The target is a bacterial PilZ domain-containing protein with this sequence: MTTDDIDRRKKLRVDFKTTIFLKTDLSEIHIEGNSKDLSLKGMFIHTREETAIGTKCRIEVNLTGMTEPLSLHMQGKIVRKDLNGIAVEFDSMDLDSYTHLKNLVRYNTADPDDVQ

The starting binder was an antibody Fv: VH: QVQLQQSDAELVKPGASVKISCKASGYTFTDYAMHWAKQKPEQGLEWIGYIFPKIGFTKYNEKFKGKATLTADKSSSTAYMQLNSLTSEDSAVYFCKRVFPGHWGQGTTLTVSS VL: DIQMTQSPASLSVSVGETVTITCRASENVDNFLAWYQQKQGKSPQLLVYAASKLADGVPSRFSGSGSGTQYSLKINSLQSEDFGSYYCQHDLFSSQTFGGGTRLEIK

Folding the sequences together gives this model.
Amino acid sequence: MTTDDIDRRKKLRVDFKTTIFLKTDLSEIHIEGNSKDLSLKGMFIHTREETAIGTKCRIEVNLTGMTEPLSLHMQGKIVRKDLNGIAVEFDSMDLDSYTHLKNLVRYNTADPDDVQ
Amino acid sequence: QVQLQQSDAELVKPGASVKISCKASGYTFTDYAMHWAKQKPEQGLEWIGYIFPKIGFTKYNEKFKGKATLTADKSSSTAYMQLNSLTSEDSAVYFCKRVFPGHWGQGTTLTVSS
Amino acid sequence: DIQMTQSPASLSVSVGETVTITCRASENVDNFLAWYQQKQGKSPQLLVYAASKLADGVPSRFSGSGSGTQYSLKINSLQSEDFGSYYCQHDLFSSQTFGGGTRLEIK
């Protein structure tokens, strides 16, 4: 499967508020997030919570303000920490989550056909 | 140390509404989701939903959408559950609970009778 | 939703015996599974979290095990205070589902 490239210089242009639930065997994180930090391969979570790199986690992303409930469910692991938060790499998700995530990322991702 | 104190038992008529409270102490109320569960006599537990008080986000078991409304008052560290359009099927003990670690309120008995 | 099937529904045993209660999930819950004890007229109390980790203050005669879709709670050398109801519960994501419960009685 090929994922769309994420242009780091042109992070998401249309944002949706999210509520992020991240669960490990030892902790839960509930925080506000933004769809701009989300890709098909992973996401960045803005938290100061101390977590070890390599920790297995469950991620639920809820799109807020929608009339129809939309929750994305992913499995992954923590792959990086920096002073602004943690990066999670996804290793699986169900088909519904993948479909919705793909559409969301394509909506926000720079296309090779885009002209600046 | 963590303590969840629920409001007293309620006896109400069908069609009425009731609001059950859960006052939290011993931790930072806004840092944890507050969950609610229902237990009918001699039956198992049903998850109703939760509220994350810091931002007011709620999520409900589909069975309880329209029946239950979850709110929180951050200044008093109190979560609330309102149950609407009561019927005898709503007679149960209702618990608030926090995960990590798992702490439960003492339960609030609701009796709906004509 | 993930369904939790708990067995047996009830069990009559003598003090000193070893009991095992099982919980099957309809989908992989990846060890995000808890066990609770509930005495008559009381709130549930956490025994085990993350499938196998004992909550503070829980006697070592309790143990949790399992993975994927199959989980067990084992009570070695049953004591008189262990009688009551037991529930499993997954919390894989923010939603929760409880098993049907196991009533443990002395005989």

The site lay mostly on the target's strands, where aromatic F21 sat among charged K23, E28, R58 and E60, and it included the T24 to S27 loop. Target residues carry no prefix; H: and L: mark the binder's heavy and light chains, each numbered sequentially. All structures and binding changes here were computed, not measured. Each step edited the parent, the best design so far.

## Step 1

H:F100P in CDR-H3 and L:F32W in CDR-L1 together ranked lower than the starting design. H:F100 had rested against K23 and L26 to E28, and L:F32 against K23, T24 and R58. The variant could not be placed reliably, leaving the cause open.

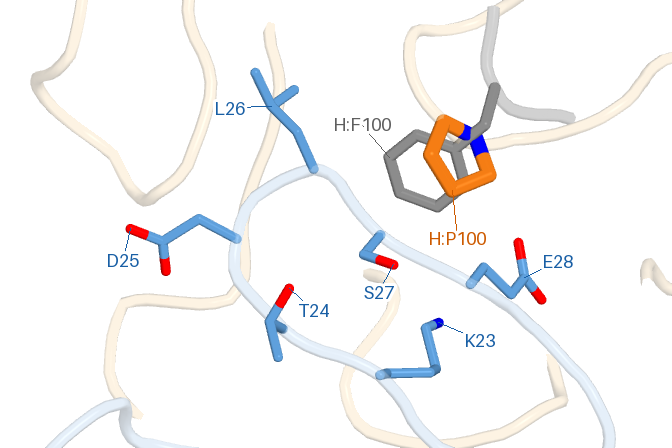
H:F100P, with the old side chain gray, the new one orange and target residues K23 to E28 blue. Here and below, any dashes link polar atoms that lie close in one sampled model; the text goes by what most predictions agree on, which may be fewer bonds.

## Step 2

With H:F57W in CDR-H2 and L:D91S and L:S94G in CDR-L3, computed binding went down sharply. No dependable structure emerged, but serine cannot keep L:D91's salt bridge to K23, and glycine lacks the hydroxyl that L:S94 offered E60. Either loss may have mattered, as might the bulkier H:W57.

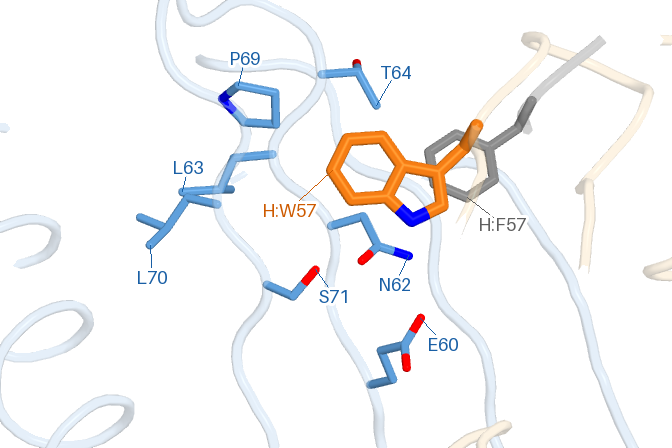
H:F57W near N62, T64 and P69.

## Step 3

L:F93K, in CDR-L3, was predicted to impair binding greatly. The ring had lain against R58, I59, E60 and H73. Lysine's placement was uncertain; in this parent, it presumably gained nothing to offset the lost packing.

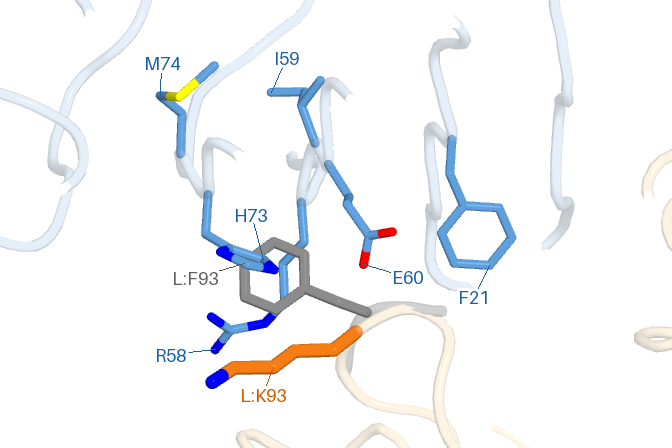
L:F93K near R58, E60 and H73.

## Step 4

Pairing H:K59H in CDR-H2 with L:D30Y in CDR-L1 ranked far worse. The old residues had formed salt bridges with E60 and R58, respectively. Removing both charges may have been costly, though no trustworthy complex was available to confirm it.

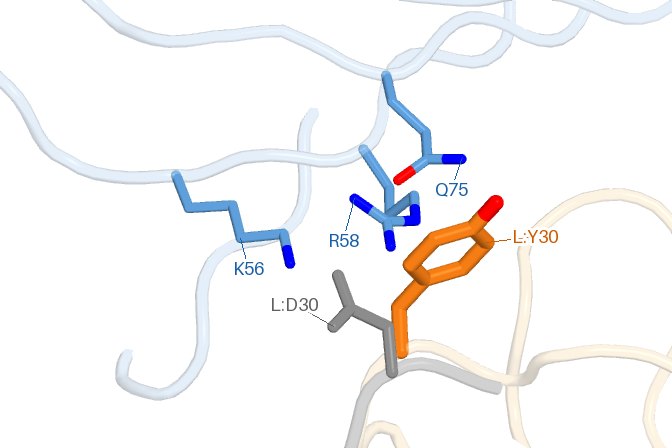
L:D30Y overlaid on the parent's pose, near K56, R58 and Q75.

## Step 5

L:D30N, the framework edit L:Y49F and L:S94D made the design much less likely to bind, by the model. Its geometry was unresolved. L:Y49 had only grazed D25, whereas L:S94 had hydrogen-bonded to E60, which an aspartate might repel.

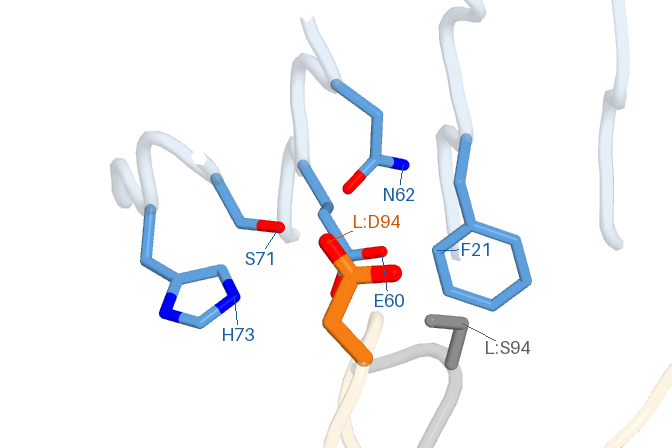
L:S94D superimposed on the parent's pose, beside F21 and E60.

## Step 6

Computed binding dropped steeply with H:I55T in CDR-H2, L:A50Y in CDR-L2 and L:F93D. These shortened a side chain touching T19 and E32, added bulk near D25 and replaced a ring with an acid beside E60. Without a credible pose, none could be singled out, and the starting design remained the parent.

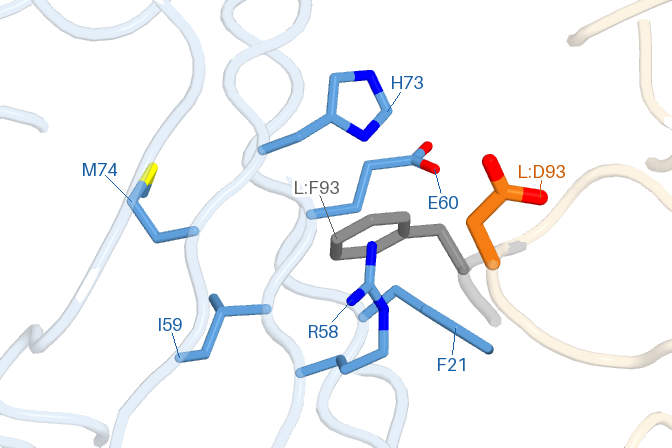
L:F93D near R58, E60 and H73.

## Step 7

H:A33R in CDR-H1, together with L:F32W, was predicted to improve binding. Alanine had scarcely reached H30; arginine lay against F21 and formed salt bridges with E28 and E60, apparently outweighing its closeness to positive K23. Tryptophan retained T24 and R58, exchanged K23 for K56 and C57, and hydrogen-bonded to Q75, which a phenylalanine ring cannot do. Both edits were carried forward.

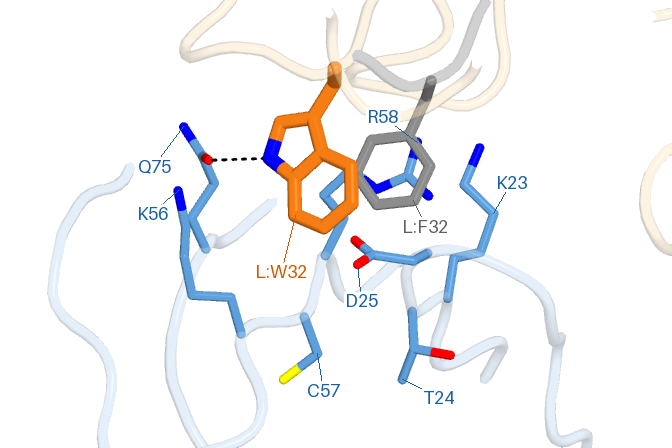
L:F32W among T24, K56, R58 and Q75.

## Step 8

H:F100P alone ranked higher and was kept. In this parent, phenylalanine had packed only on L26. The compact proline fitted against K23, L26, S27 and E28, while H:Y32 and H:R33 gained contacts with E28. This design differed from that of step 1 only by H:R33, so the pair tried there evidently needed the right background.

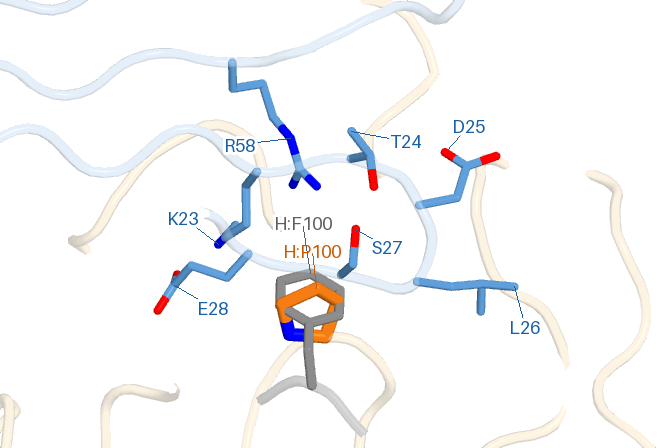
H:F100P beside K23, L26, S27 and E28.

## Step 9

The combination of H:R33Y, H:P100Y and L:F93S ranked far lower. It removed the charge bridging E28 and E60, the proline against the loop and the ring now lying on R58 and H73 to Q75. Any could have contributed; the new contacts were too uncertain to read.

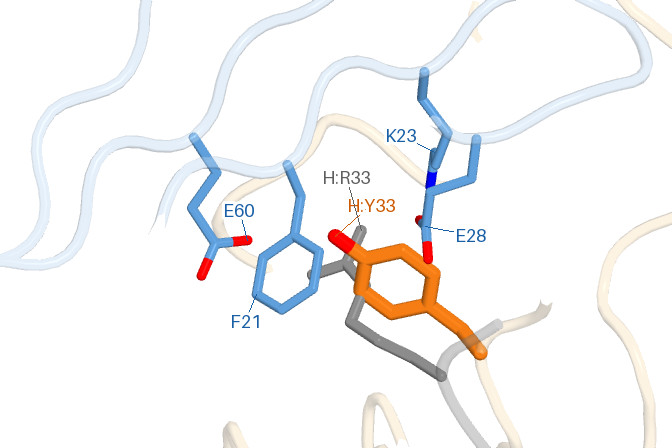
H:R33Y laid over the parent's pose, near F21, E28 and E60.

## Step 10

L:F93L lowered computed binding. Leucine kept R58 but left H73, M74 and Q75 for F21, K23, I59 and E60. Meanwhile L:D91 came near the like-charged E28, and H:R33 lost its backbone hydrogen bond there. Even a conservative swap can apparently unsettle other contacts.

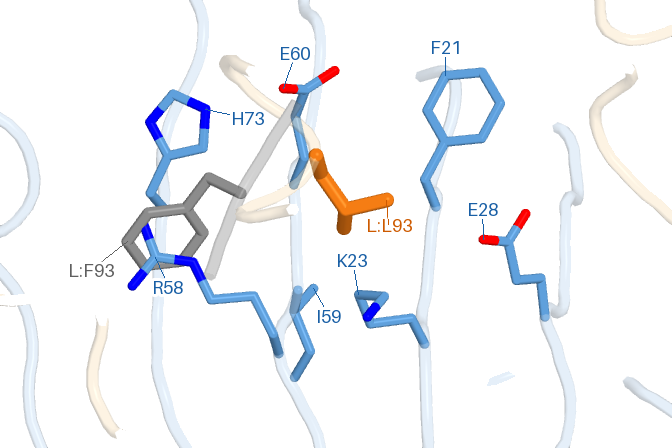
L:F93L among F21, R58, E60 and H73.

## Step 11

H:F57L with L:D30N left computed binding about level, and the parent stood. Leucine held F21 and N62 but lost T64. Asparagine traded a salt bridge, by now with K56, for hydrogen bonds to K56 and Q75, plausibly an even exchange.

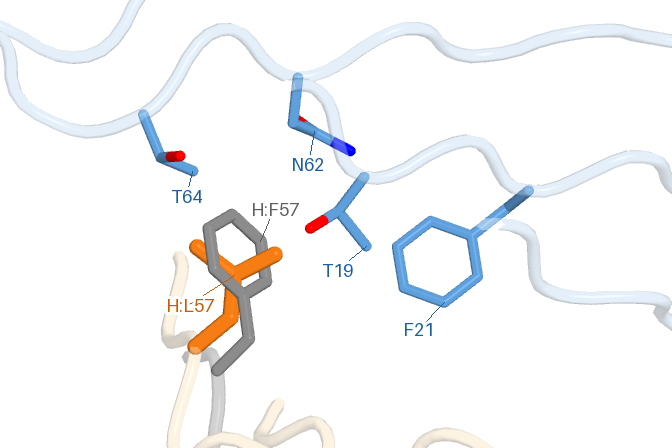
H:F57L near F21, N62 and T64.

## Step 12

H:D31S in CDR-H1 plus H:F57L ranked alongside the parent and was not kept. Position H:31 only brushed the target with either residue. Leucine gave up T64 and gained T19, suggesting that this patch accepted a smaller hydrophobic group.

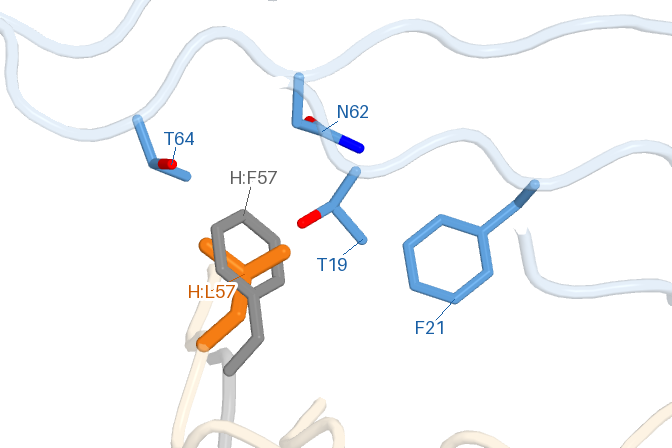
H:F57L with T19, F21, N62 and T64.

## Step 13

H:F57W and L:F93L were together predicted to impair binding. Tryptophan exchanged F21 for P69, and leucine shifted as in step 10. Since L:F93L had ranked lower alone, the tryptophan need not have been responsible.

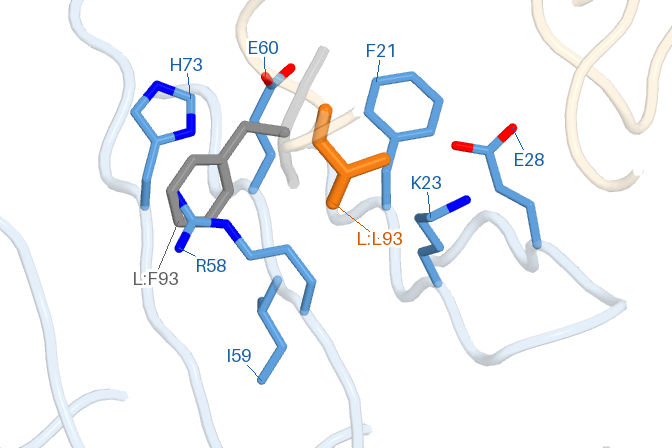
L:F93L near F21, K23, R58 and E60.

## Step 14

The reversion L:W32F ranked worse. The smaller ring kept K56 and R58 but lost T24, D25, C57 and the hydrogen bond to Q75. This isolated tryptophan's value in this parent, probably owed to its breadth and ring NH.

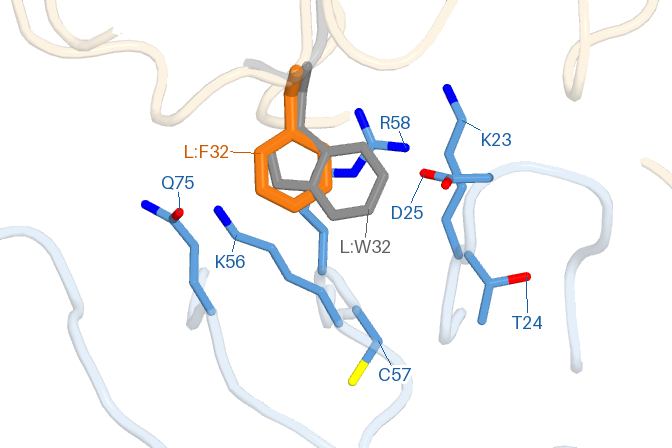
L:W32F among T24, K56, R58 and Q75.

## Step 15

By the model, H:R33P made binding far less likely. No reliable complex was found. Proline cannot replace arginine's salt bridges to E28 and E60, and it may also have distorted the backbone.

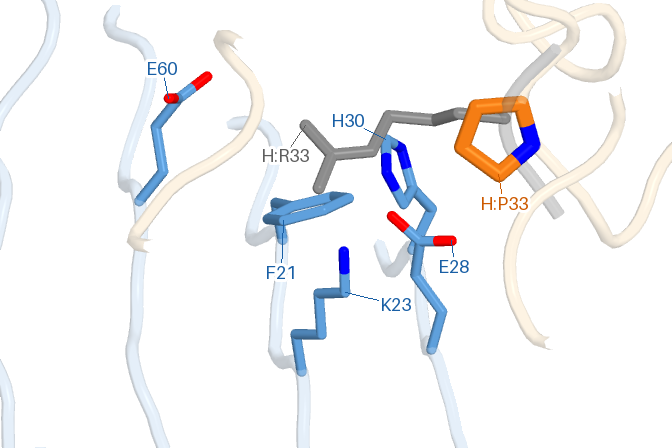
H:R33P near F21, E28 and E60.

## Step 16

With L:D30N, L:F93K and L:S94T, computed binding went up, giving a new parent. Asparagine exchanged the K56 salt bridge for a hydrogen bond to Q75. Lysine kept H73, shed the ring's other contacts and formed a salt bridge with the target's D94. Threonine hydrogen-bonded to E60 and H73, which serine by then hardly touched. Unlike in step 3, lysine had different companions, which may explain its acceptance, but no single edit could be credited.

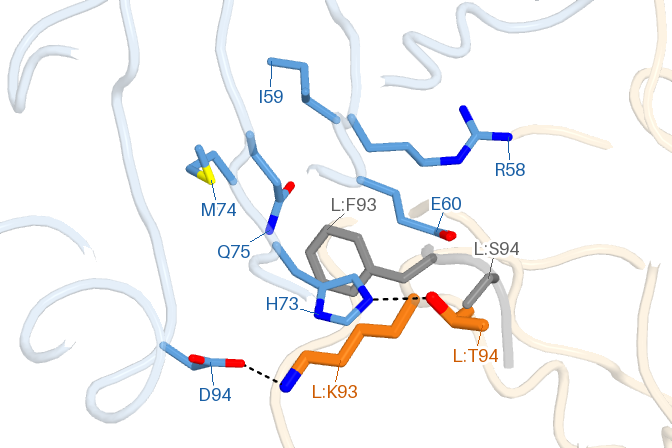
L:F93K and L:S94T near E60, H73 and D94.

## Step 17

H:I55T, H:F57L and the CDR-L3 edit L:Q96Y made little difference to the ranking and were not retained. Position H:55 stayed peripheral, and leucine again lost T64. Tyrosine gained a hydrogen bond to E60, but L:T94 lost its packing there and a hydrogen bond to H73, perhaps cancelling the gain.

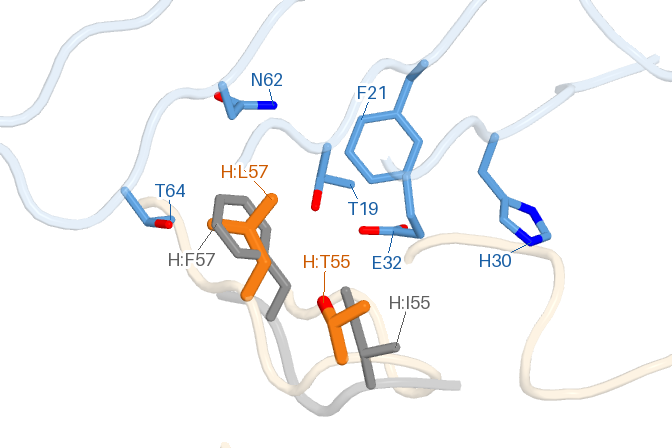
H:F57L and H:I55T near T19, F21, E32 and N62.

## The design and its lessons

The best design came from step 16 and carried H:A33R, H:F100P, L:D30N, L:F32W, L:F93K and L:S94T. It ranked far higher than the start, with moderate confidence in its predicted interface.

Its sequence was: VH: QVQLQQSDAELVKPGASVKISCKASGYTFTDYRMHWAKQKPEQGLEWIGYIFPKIGFTKYNEKFKGKATLTADKSSSTAYMQLNSLTSEDSAVYFCKRVPPGHWGQGTTLTVSS VL: DIQMTQSPASLSVSVGETVTITCRASENVNNWLAWYQQKQGKSPQLLVYAASKLADGVPSRFSGSGSGTQYSLKINSLQSEDFGSYYCQHDLKTSQTFGGGTRLEIK

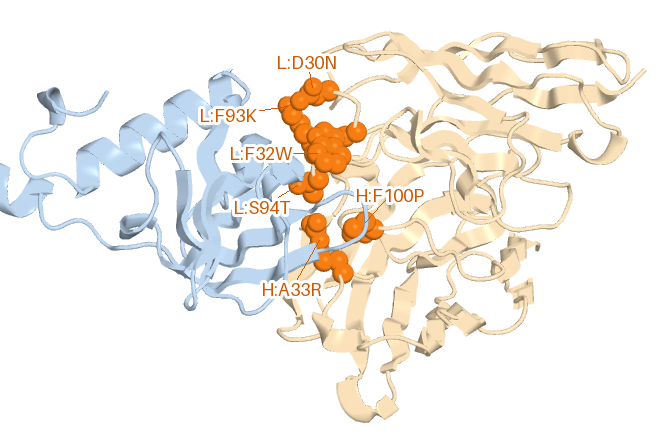
The final complex, with the target pale blue, the binder pale orange and the changed side chains as orange spheres.

The predictions favor arginine at H:33 to span E28 and E60 and, with it present, a broad tryptophan at L:32 reaching from T24 to Q75 and a compact proline at H:100 against L26 and S27. As a group, they also favor asparagine at L:30 for Q75, lysine at L:93 for the target's D94 and threonine at L:94 for E60 and H73. The retained acid L:D91 paired with K23 and R58, though it was never edited alone. At H:57, phenylalanine or leucine appeared adequate against F21 and N62.

The predictions argue against proline at H:33, shrinking L:W32 back to phenylalanine, and giving up the ring at L:93 without compensating polar contacts. Acids at L:93 or L:94, near E60, also look unfavorable, although they were tried only alongside other edits.